# Reshaping a minibinder along a target strand

The binder covers a largely hydrophobic strand, its flanking loops and part of a nearby helix on an F-box associated domain-containing protein from Caenorhabditis remanei.

Target sequence: MGNSRQTTPLKKVVYMAAAWSPCSSEDEMNYILRGCRCSSEIHIHSKAPPNFRFSGNFRQIDCLDIWYGSWVTIENLLTMDGIDIHLDNASLSNSDLNVFVRHWLSGGCSRLKLFCANTGSVDILQVLAGLRQNAVFVENRRDYTSTFGHQWTFWDGYDIKRSDGVTATVHYEPLGALVIAVWPETTYNYN

Starting minibinder, 86 residues: SRDWLDKLGPDNIDFDDDDDDSDYYVIDLDTSDVDDAGDQVLDFINDHLDDDYEVYVGMMVFYNGKIMFIVLADGSDDPPYVFRLK

Predicted structure:
């Protein structure tokens, strides 16, 4: 390289944050979730401490991946501004998931492309309670690939449409996961 | 492409490690503060790495009470740099 820093562009680092131990402390969890000024992705593979709760708003995170998500509340979820959100071992109820679907329909979580919550116990009709008259059941193979490489093949699902014309598929996976996939408007076809 | 993710993960980086003969560069930081560490890593990259890469990719790893910043140039085949917090 040359001899002058005035002519050399500064380098930058794009980060993700990862918790990979079996357990994380409360301080660690809060630091990962609140700190890290440049991290656009959070991957928590560790268990939170007993009775851990996160209060307040999530910072903007592009990809949120939580393997032990029993601490994630509907109140937490309503503050998330994510593109891909994956929660495993979650404790969200069907009523909580219904609130989240309504939140998205009303313009919340506006960057969302893929949401997956594995609660072990999803009843799609309860998740869509009060929405089924506006949901279209589609029984065709459709392939979906998220921005972060998550791949799904839908053989069926309920299509819901936001007032701005954006369509999402709400689907139940056999092991108790609710999936919401938001389609690019130009590539989606209802029938 | 996100091919770099595997290079920064536990398959290639020993997080329990005081191993001196690893295939990656190890730098011990004199801070336990994650924000200070992030600033030091950025300073190191800008002050000490004389290459044509402008963008580095990184992972802030929290493992068993330890914090490490693991970085490499986006698109590089070079080994990553592992910065271990105090």
């Amino acid at each position: 390289m040359g001899n002058s820093r005035q002519t050399t562009p500064l380098k930058k680092v794009v980060y993700m944050a990862a918790a990979w131990s079996p357990c994380s402390s409360e301080d660690e969890m809060n630091y990962i979730l609140r700190g890290c000024r440049c991290s656009s992705e959070i991957h928590i593979h560790s268990k939170a401490p007993p009775n851990f709760r996160f209060s307040g708003n999530f910072r903007q995170i592009d990809c949120l991946d939580i393997w032990y998500g029993s601490w994630v509340t509907i109140e937490n979820l309503l503050t998330m501004d994510g593109i891909d959100i994956h929660l495993d071992n979650a404790s969200l109820s069907n009523s909580d998931l219904n609130v989240f679907v309504r939140h998205w329909l009303s313009g919340g979580c506006s960057r969302l492309k893929l949401f997956c919550a594995n609660t072990g116990s999803v009843d799609i009709l309860q998740v869509l309670a009060g929405l089924r008259q506006n949901a279209v059941f589609v029984e065709n193979r459709r392939d979906y690939t998220s921005t972060f490489g998550h791949q799904w093949t839908f053989w069926d699902g309920y299509d819901i449409k936001r007032s701005d014309g954006v369509t999402a598929t709400v689907h139940y996976e056999p092991l108790g996961a609710l999936v919401i996939a938001v389609w690019p408007e130009t590539t989606y076809n209802y029938n | 492409s996100r091919d770099w993710l595997d290079k920064l993960g536990p398959d290639n980086i020993d997080f329990d490690d005081d191993d001196d003969d690893s295939d990656y560069y190890v730098i011990d930081l004199d801070t336990s503060d994650v924000d200070d560490a992030g600033d030091q890593v950025l300073d190191f990259i800008n002050d000490h790495l004389d290459d044509d890469y402008e963008v580095y990719v990184g992972m802030m790893v929290f493992y068993n009470g330890k914090i490490m910043f693991i970085v490499l140039a986006d698109g590089s085949d070079d080994p990553p740099y592992v910065f271990r917090l105090k």

All structures and effects on binding here are computational predictions, not measurements. Each trial changes the binder and is compared with the incumbent, the best design so far.

## Trial 1

Q: Would I regret ordering P10M, F15Y and D50S, binding-wise?

A: Probably; predicted binding gets much worse. Binder loop residues Pro10 and Phe15 originally rest against target Trp20, while Asp50 has no steady partner. The variant cannot be placed reliably, perhaps because the fit around that tryptophan is disturbed.

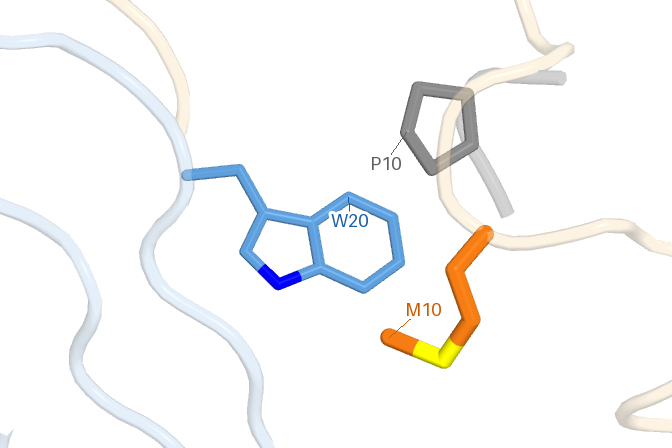
P10M beside target Trp20, overlaid on the earlier pose, with the old side chain gray, the new orange and the target blue. Dashes in these pictures mark polar contacts in a single prediction; only those that persist from model to model count as bonds in the text.

## Trial 2

Q: How do R2I, N46D and Y63N look for binding?

A: Poor; modelled binding deteriorates. In the incumbent, Arg2 forms a salt bridge with target Glu41, Asn46 hydrogen-bonds to target Lys11's backbone, and Tyr63 meets target Trp20 and Ser21. The changes remove a positive charge, a hydrogen-bond donor and an aromatic ring, and the docking becomes uncertain.

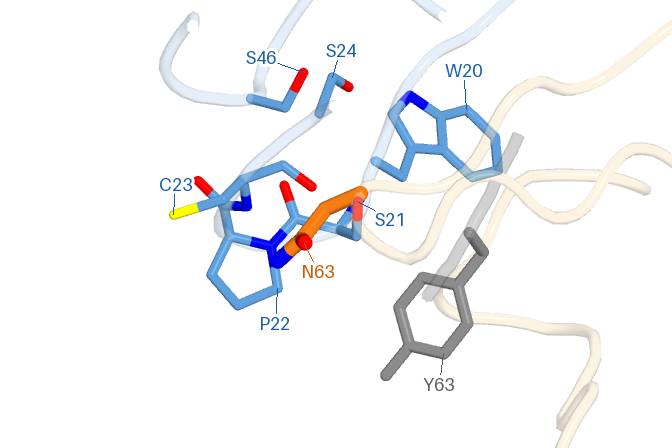
Y63N near target Trp20 and Ser21, overlaid on the earlier pose.

## Trial 3

Q: Is binding gained or reduced with L8A, N46T and G58K?

A: Reduced, by prediction. Gly58, in the binder's second strand, makes backbone hydrogen bonds with target Val14 and Met16. Lysine there leans on Met16 without those bonds, and the binder shifts. Binder Thr46 loses the hydrogen bond to target Lys11, while position 8 still only grazes target Trp20.

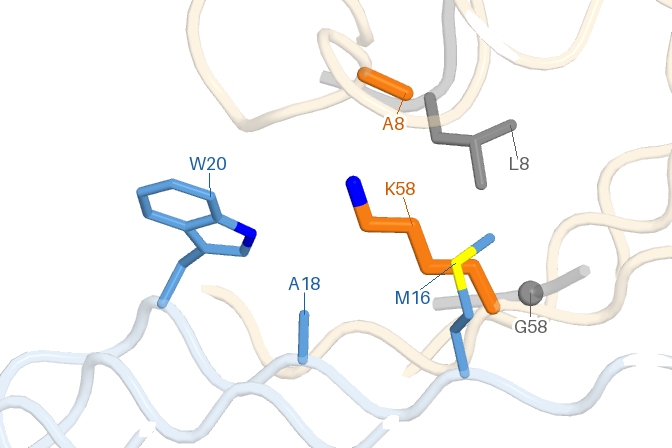
G58K and L8A near target Met16, Ala18 and Trp20, with the old binder overlaid on the new pose.

## Trial 4

Q: Are V34L, D52L and G65Y changes I'd regret ordering?

A: Probably; computed binding weakens. Binder helix position 34 keeps its contact with target Tyr31, and the new loop residues Leu52 and Tyr65 merely brush target Lys11 and Ser21. The binder moves and its Ile45 and Asn46 lose their hold on Lys11, so the added bulk seems to buy little.

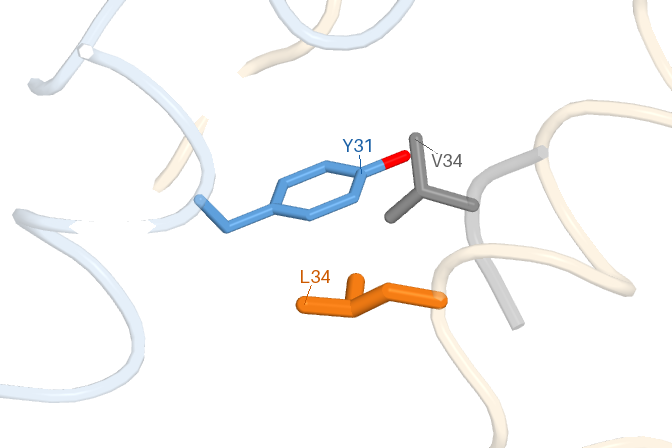
V34L beside target Tyr31.

## Trial 5

Q: What is the binding outlook for V34E, E54K and Y63G?

A: Poor; binding is expected to deteriorate. Binder Val34 and Tyr63 originally lie against target Tyr31 and Trp20, and binder Glu54 pairs with target Lys12's backbone. No dependable arrangement emerges. Burying a charge, stripping a ring or placing lysine near lysine could each contribute.

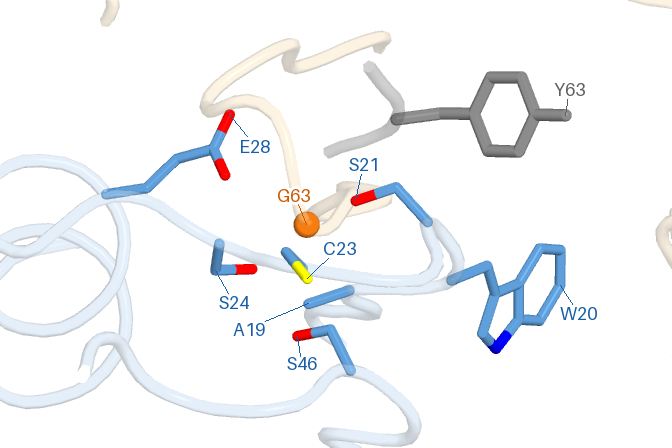
Y63G near target Trp20 and Ser21, overlaid on the earlier pose.

## Trial 6

Q: Do D35L, D51E and F62W raise or reduce binding?

A: They reduce it sharply in the prediction. The incumbent's Phe62 nestles among target Ala19, Glu28, Tyr31 and Ile32, its Asp51 salt-bridges target Lys11, and its Asp35 skims target Arg37. Tryptophan may be too large for the phenylalanine's site, but the variant's placement is too uncertain to tell.

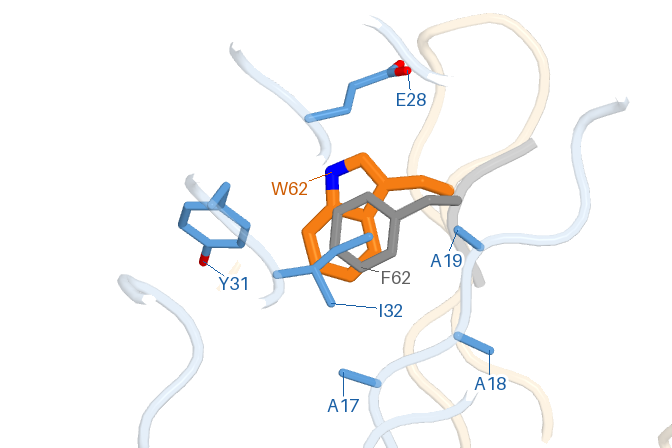
F62W among target Ala19, Glu28, Tyr31 and Ile32.

## Trial 7

Q: Would ordering R2M, F15T and Y56F bring regret?

A: Probably; predicted binding falls steeply, with no trustworthy pose. The binder gives up the charge that pairs with target Glu41 and a ring that meets target Trp20. Its strand residue Tyr56, against target Lys11 and Val13, loses only a hydroxyl, though that effect cannot be separated from the others.

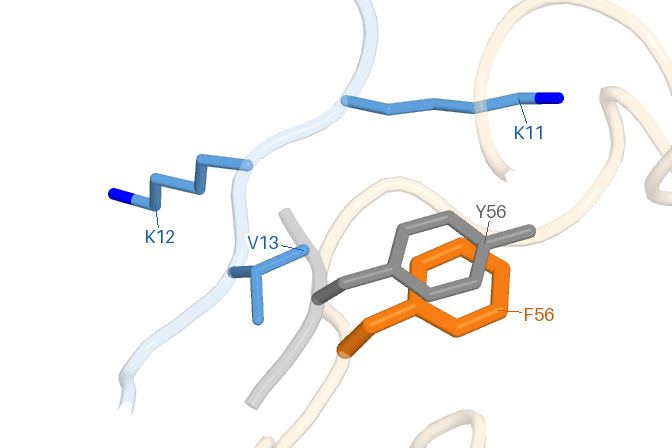
Y56F beside target Lys11, Lys12 and Val13.

## Trial 8

Q: How does binding look with D50Y, D51Q and V55E?

A: Poor; computed binding declines and the pose is unresolved. Binder Asp50 has no stable contact to lose, but glutamine cannot reproduce binder Asp51's salt bridge with target Lys11. Glutamate also suits a strand less well than binder Val55, which lies against target Lys12.

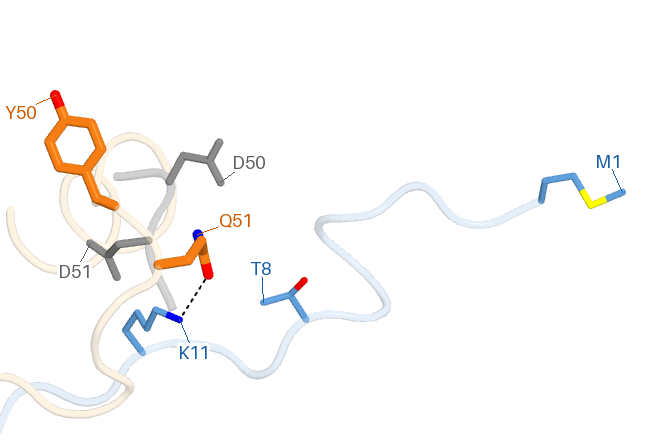
D51Q and D50Y near target Met1, Thr8 and Lys11.

## Trial 9

Q: Is binding gained or lost with F15G and D50L?

A: Lost, by a wide predicted margin, and the binder finds no convincing position. Of its two original loop residues, only Phe15 steadily touches the target, at Trp20. Losing that ring is a plausible cause, although an exposed leucine could also hurt.

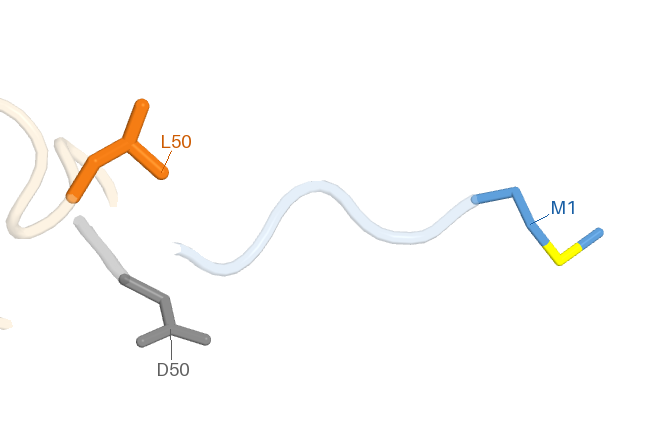
D50L near target Met1.

## Trial 10

Q: Would I regret ordering W4Y, D17G and G58L?

A: No, predicted binding improves. Binder Leu58 keeps the backbone bonds to target Val14 and Met16 and adds side-chain contact with target Val13 and Tyr15, plausibly covering hydrophobic surface that glycine leaves bare. Binder Tyr4 still meets target Met16 and adds a hydrogen bond to target Glu41. Loop position 17 stays out of contact, and some links to target Lys11 disappear. All three changes carry forward and share the credit.

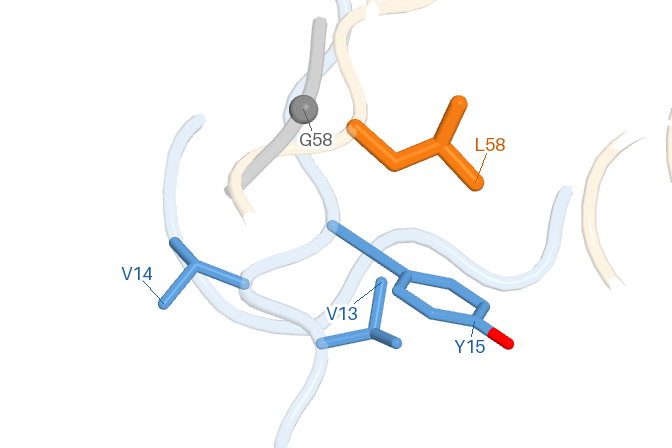
G58L beside target Val13, Val14 and Tyr15.

## Trial 11

Q: How do P10Y, I45K and M59F look for binding?

A: Very poor; modelled binding drops greatly. Binder strand residue Met59 spans target Met16, Ala18 and Trp20, whereas phenylalanine only grazes Met16, suggesting that a flexible chain fits better. Binder Tyr10 retains contact with Trp20, and binder Lys45 settles against target Val13.

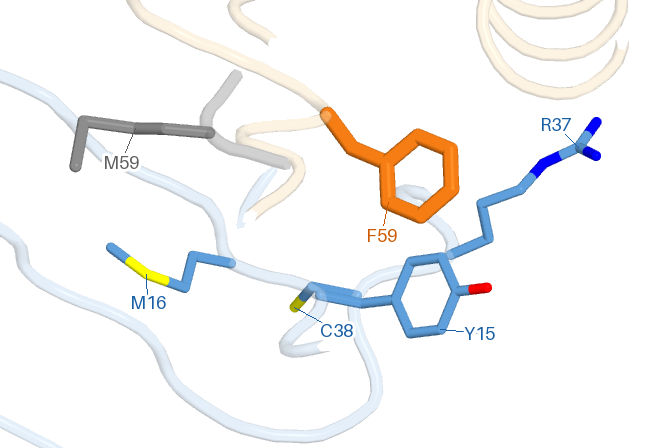
M59F near target Tyr15 and Met16, with the old binder overlaid on the new pose.

## Trial 12

Q: Is binding gained or reduced with G38I and D47E?

A: Gained, by a large computed margin. In the binder's second helix, Gly38 hardly reaches target Arg37, but isoleucine rests against it. Position 47 has no steady contact before or after. Binder Asp35 gains a salt bridge with Arg37 and binder Asp39 engages target Gln6 and Thr7, although binder Tyr4 and Val34 lose contacts. Replacing glycine may both steady the helix and fill a gap. Both changes join the incumbent.

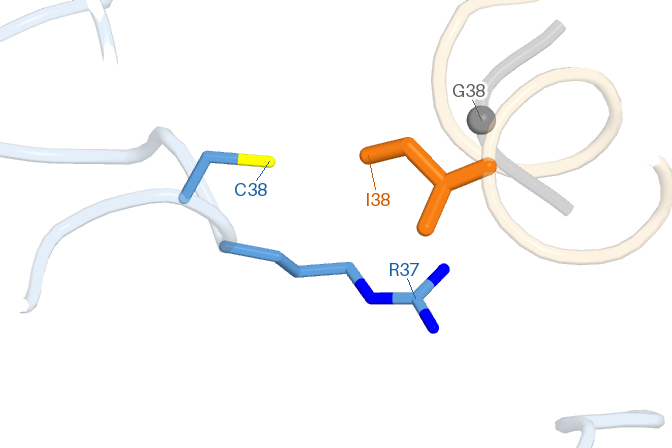
G38I beside target Arg37 and Cys38.

## Trial 13

Q: Is D43E with V61L an order I'd regret?

A: Probably; expected binding gets worse. Binder Asp43 salt-bridges target Arg5 and hydrogen-bonds to target Thr7. The longer glutamate holds neither, suggesting that reach matters as well as charge, and binder Asp39 also releases target Gln6 and Thr7. On the binder's strand, Leu61 keeps target Trp20 and adds Ala18, without making up the difference.

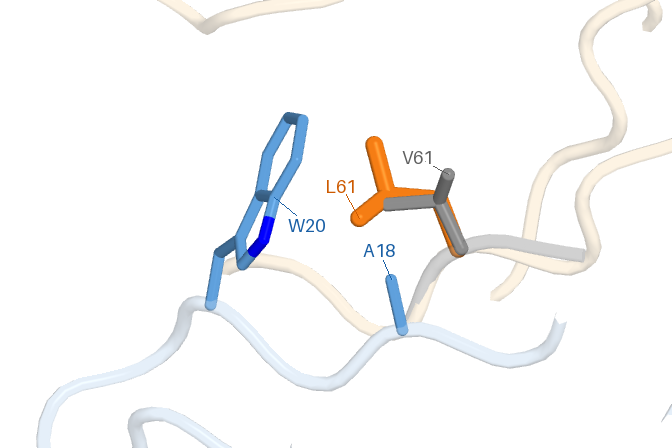
V61L beside target Ala18 and Trp20.

## Trial 14

Q: What is the outlook for N46T, L58Y and Y63V?

A: Poor; predicted binding deteriorates. Binder Asn46 hydrogen-bonds to the backbone of target Thr8 and Leu10, whereas the shorter threonine makes no lasting contact. Binder Asp39 also loses its hold on that loop. Binder Tyr58 and Val63 keep their predecessors' contacts, so the helix change looks the likelier cause.

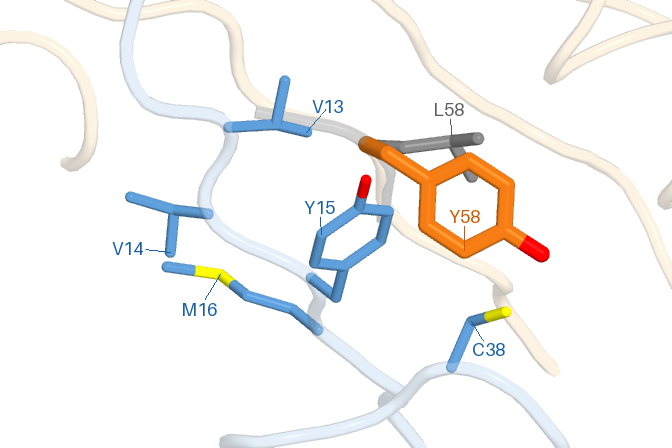
L58Y beside target Val14, Tyr15 and Met16.

## Trial 15

Q: Does binding rise or fall with D39A, N46V and F62N?

A: It falls heavily in the model. Binder Ala39 cannot keep aspartate's hydrogen bonds to target Thr7 or its salt bridge with target Arg37, and binder Val46 lacks the amide that grips the target backbone. Binder Asn62 still meets target Glu28 but abandons the hydrophobic Tyr31 and Ile32. The binder shifts, and its Asp35 and Ile38 leave Arg37.

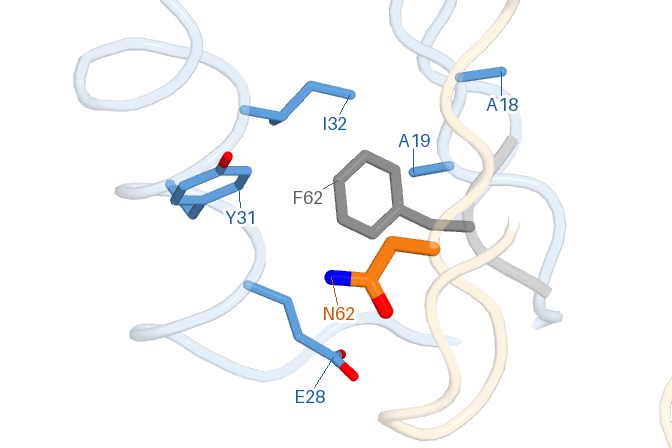
F62N near target Glu28, Tyr31 and Ile32.

## Trial 16

Q: Would I be sorry to order D51R and I70V?

A: Probably; computed binding weakens. Ile70, in the binder's third strand, touches target Trp20, which the shorter valine no longer reaches steadily. Binder Arg51 loses aspartate's faint contact with target Lys11, perhaps through charge repulsion. Binder Asp39 again releases target Gln6 and Thr7, which these local contacts do not explain.

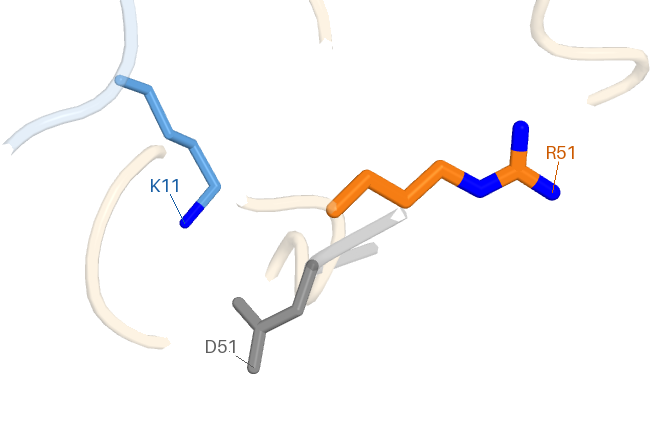
D51R near target Lys11.

## Trial 17

Q: How do I38Q and D39P look for binding?

A: Poor; modelled binding declines. Binder Gln38 trades isoleucine's contact with target Arg37 for glancing ones with target Tyr15 and Cys38. Binder Pro39 loses all of aspartate's links to target Gln6, Thr7 and Arg37, and binder Asp35's salt bridge goes too. Proline lacks a backbone hydrogen-bond donor and may distort the helix.

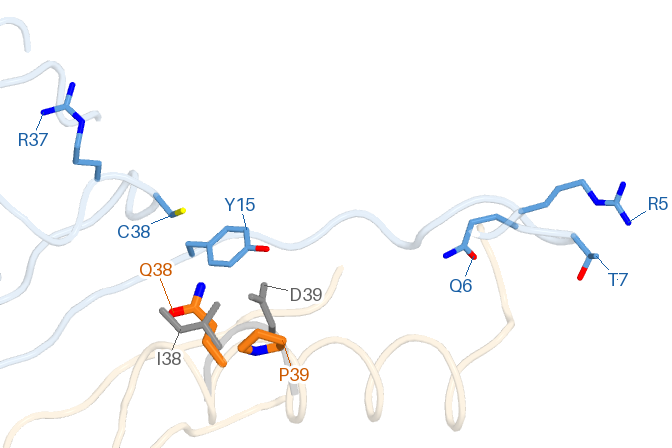
D39P and I38Q near target Gln6, Thr7 and Arg37.

## What the predictions favor

The best design overall carries W4Y, D17G, G38I, D47E and G58L. It is predicted to bind far better than the start, with a confidently modelled interface.

Final sequence: SRDYLDKLGPDNIDFDGDDDDSDYYVIDLDTSDVDDAIDQVLDFINEHLDDDYEVYVLMMVFYNGKIMFIVLADGSDDPPYVFRLK

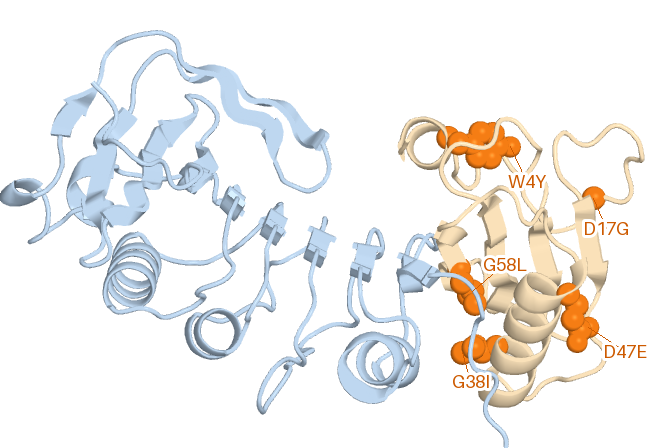
The final complex, with the target pale blue, the binder pale orange and side chains that differ from the start as orange spheres.

The predictions favor a binder whose residues 54 to 62 pair backbone to backbone with the target strand and cover it with well-fitted hydrophobic side chains. Binder Leu58 meets target Tyr15, flexible Met59 lies across target Met16 and Ala18, and aromatic Phe62 reaches target Tyr31 and Ile32. Binder Pro10, Phe15, Val61, Tyr63 and Ile70 surround target Trp20.

On the binder's second helix, they favor hydrophobic Ile38 and acidic Asp35 and Asp39 around target Arg37, with the short polar side chains of binder Asp39, Asp43 and Asn46 holding the target's N-terminal loop.

Because the changes come in groups, lessons about single positions remain inferences. Still, the predictions argue against trimming side chains around target Trp20, putting lysine at binder position 58, replacing binder Met59 or Phe62, or altering the length or chemistry of the helix's polar contacts.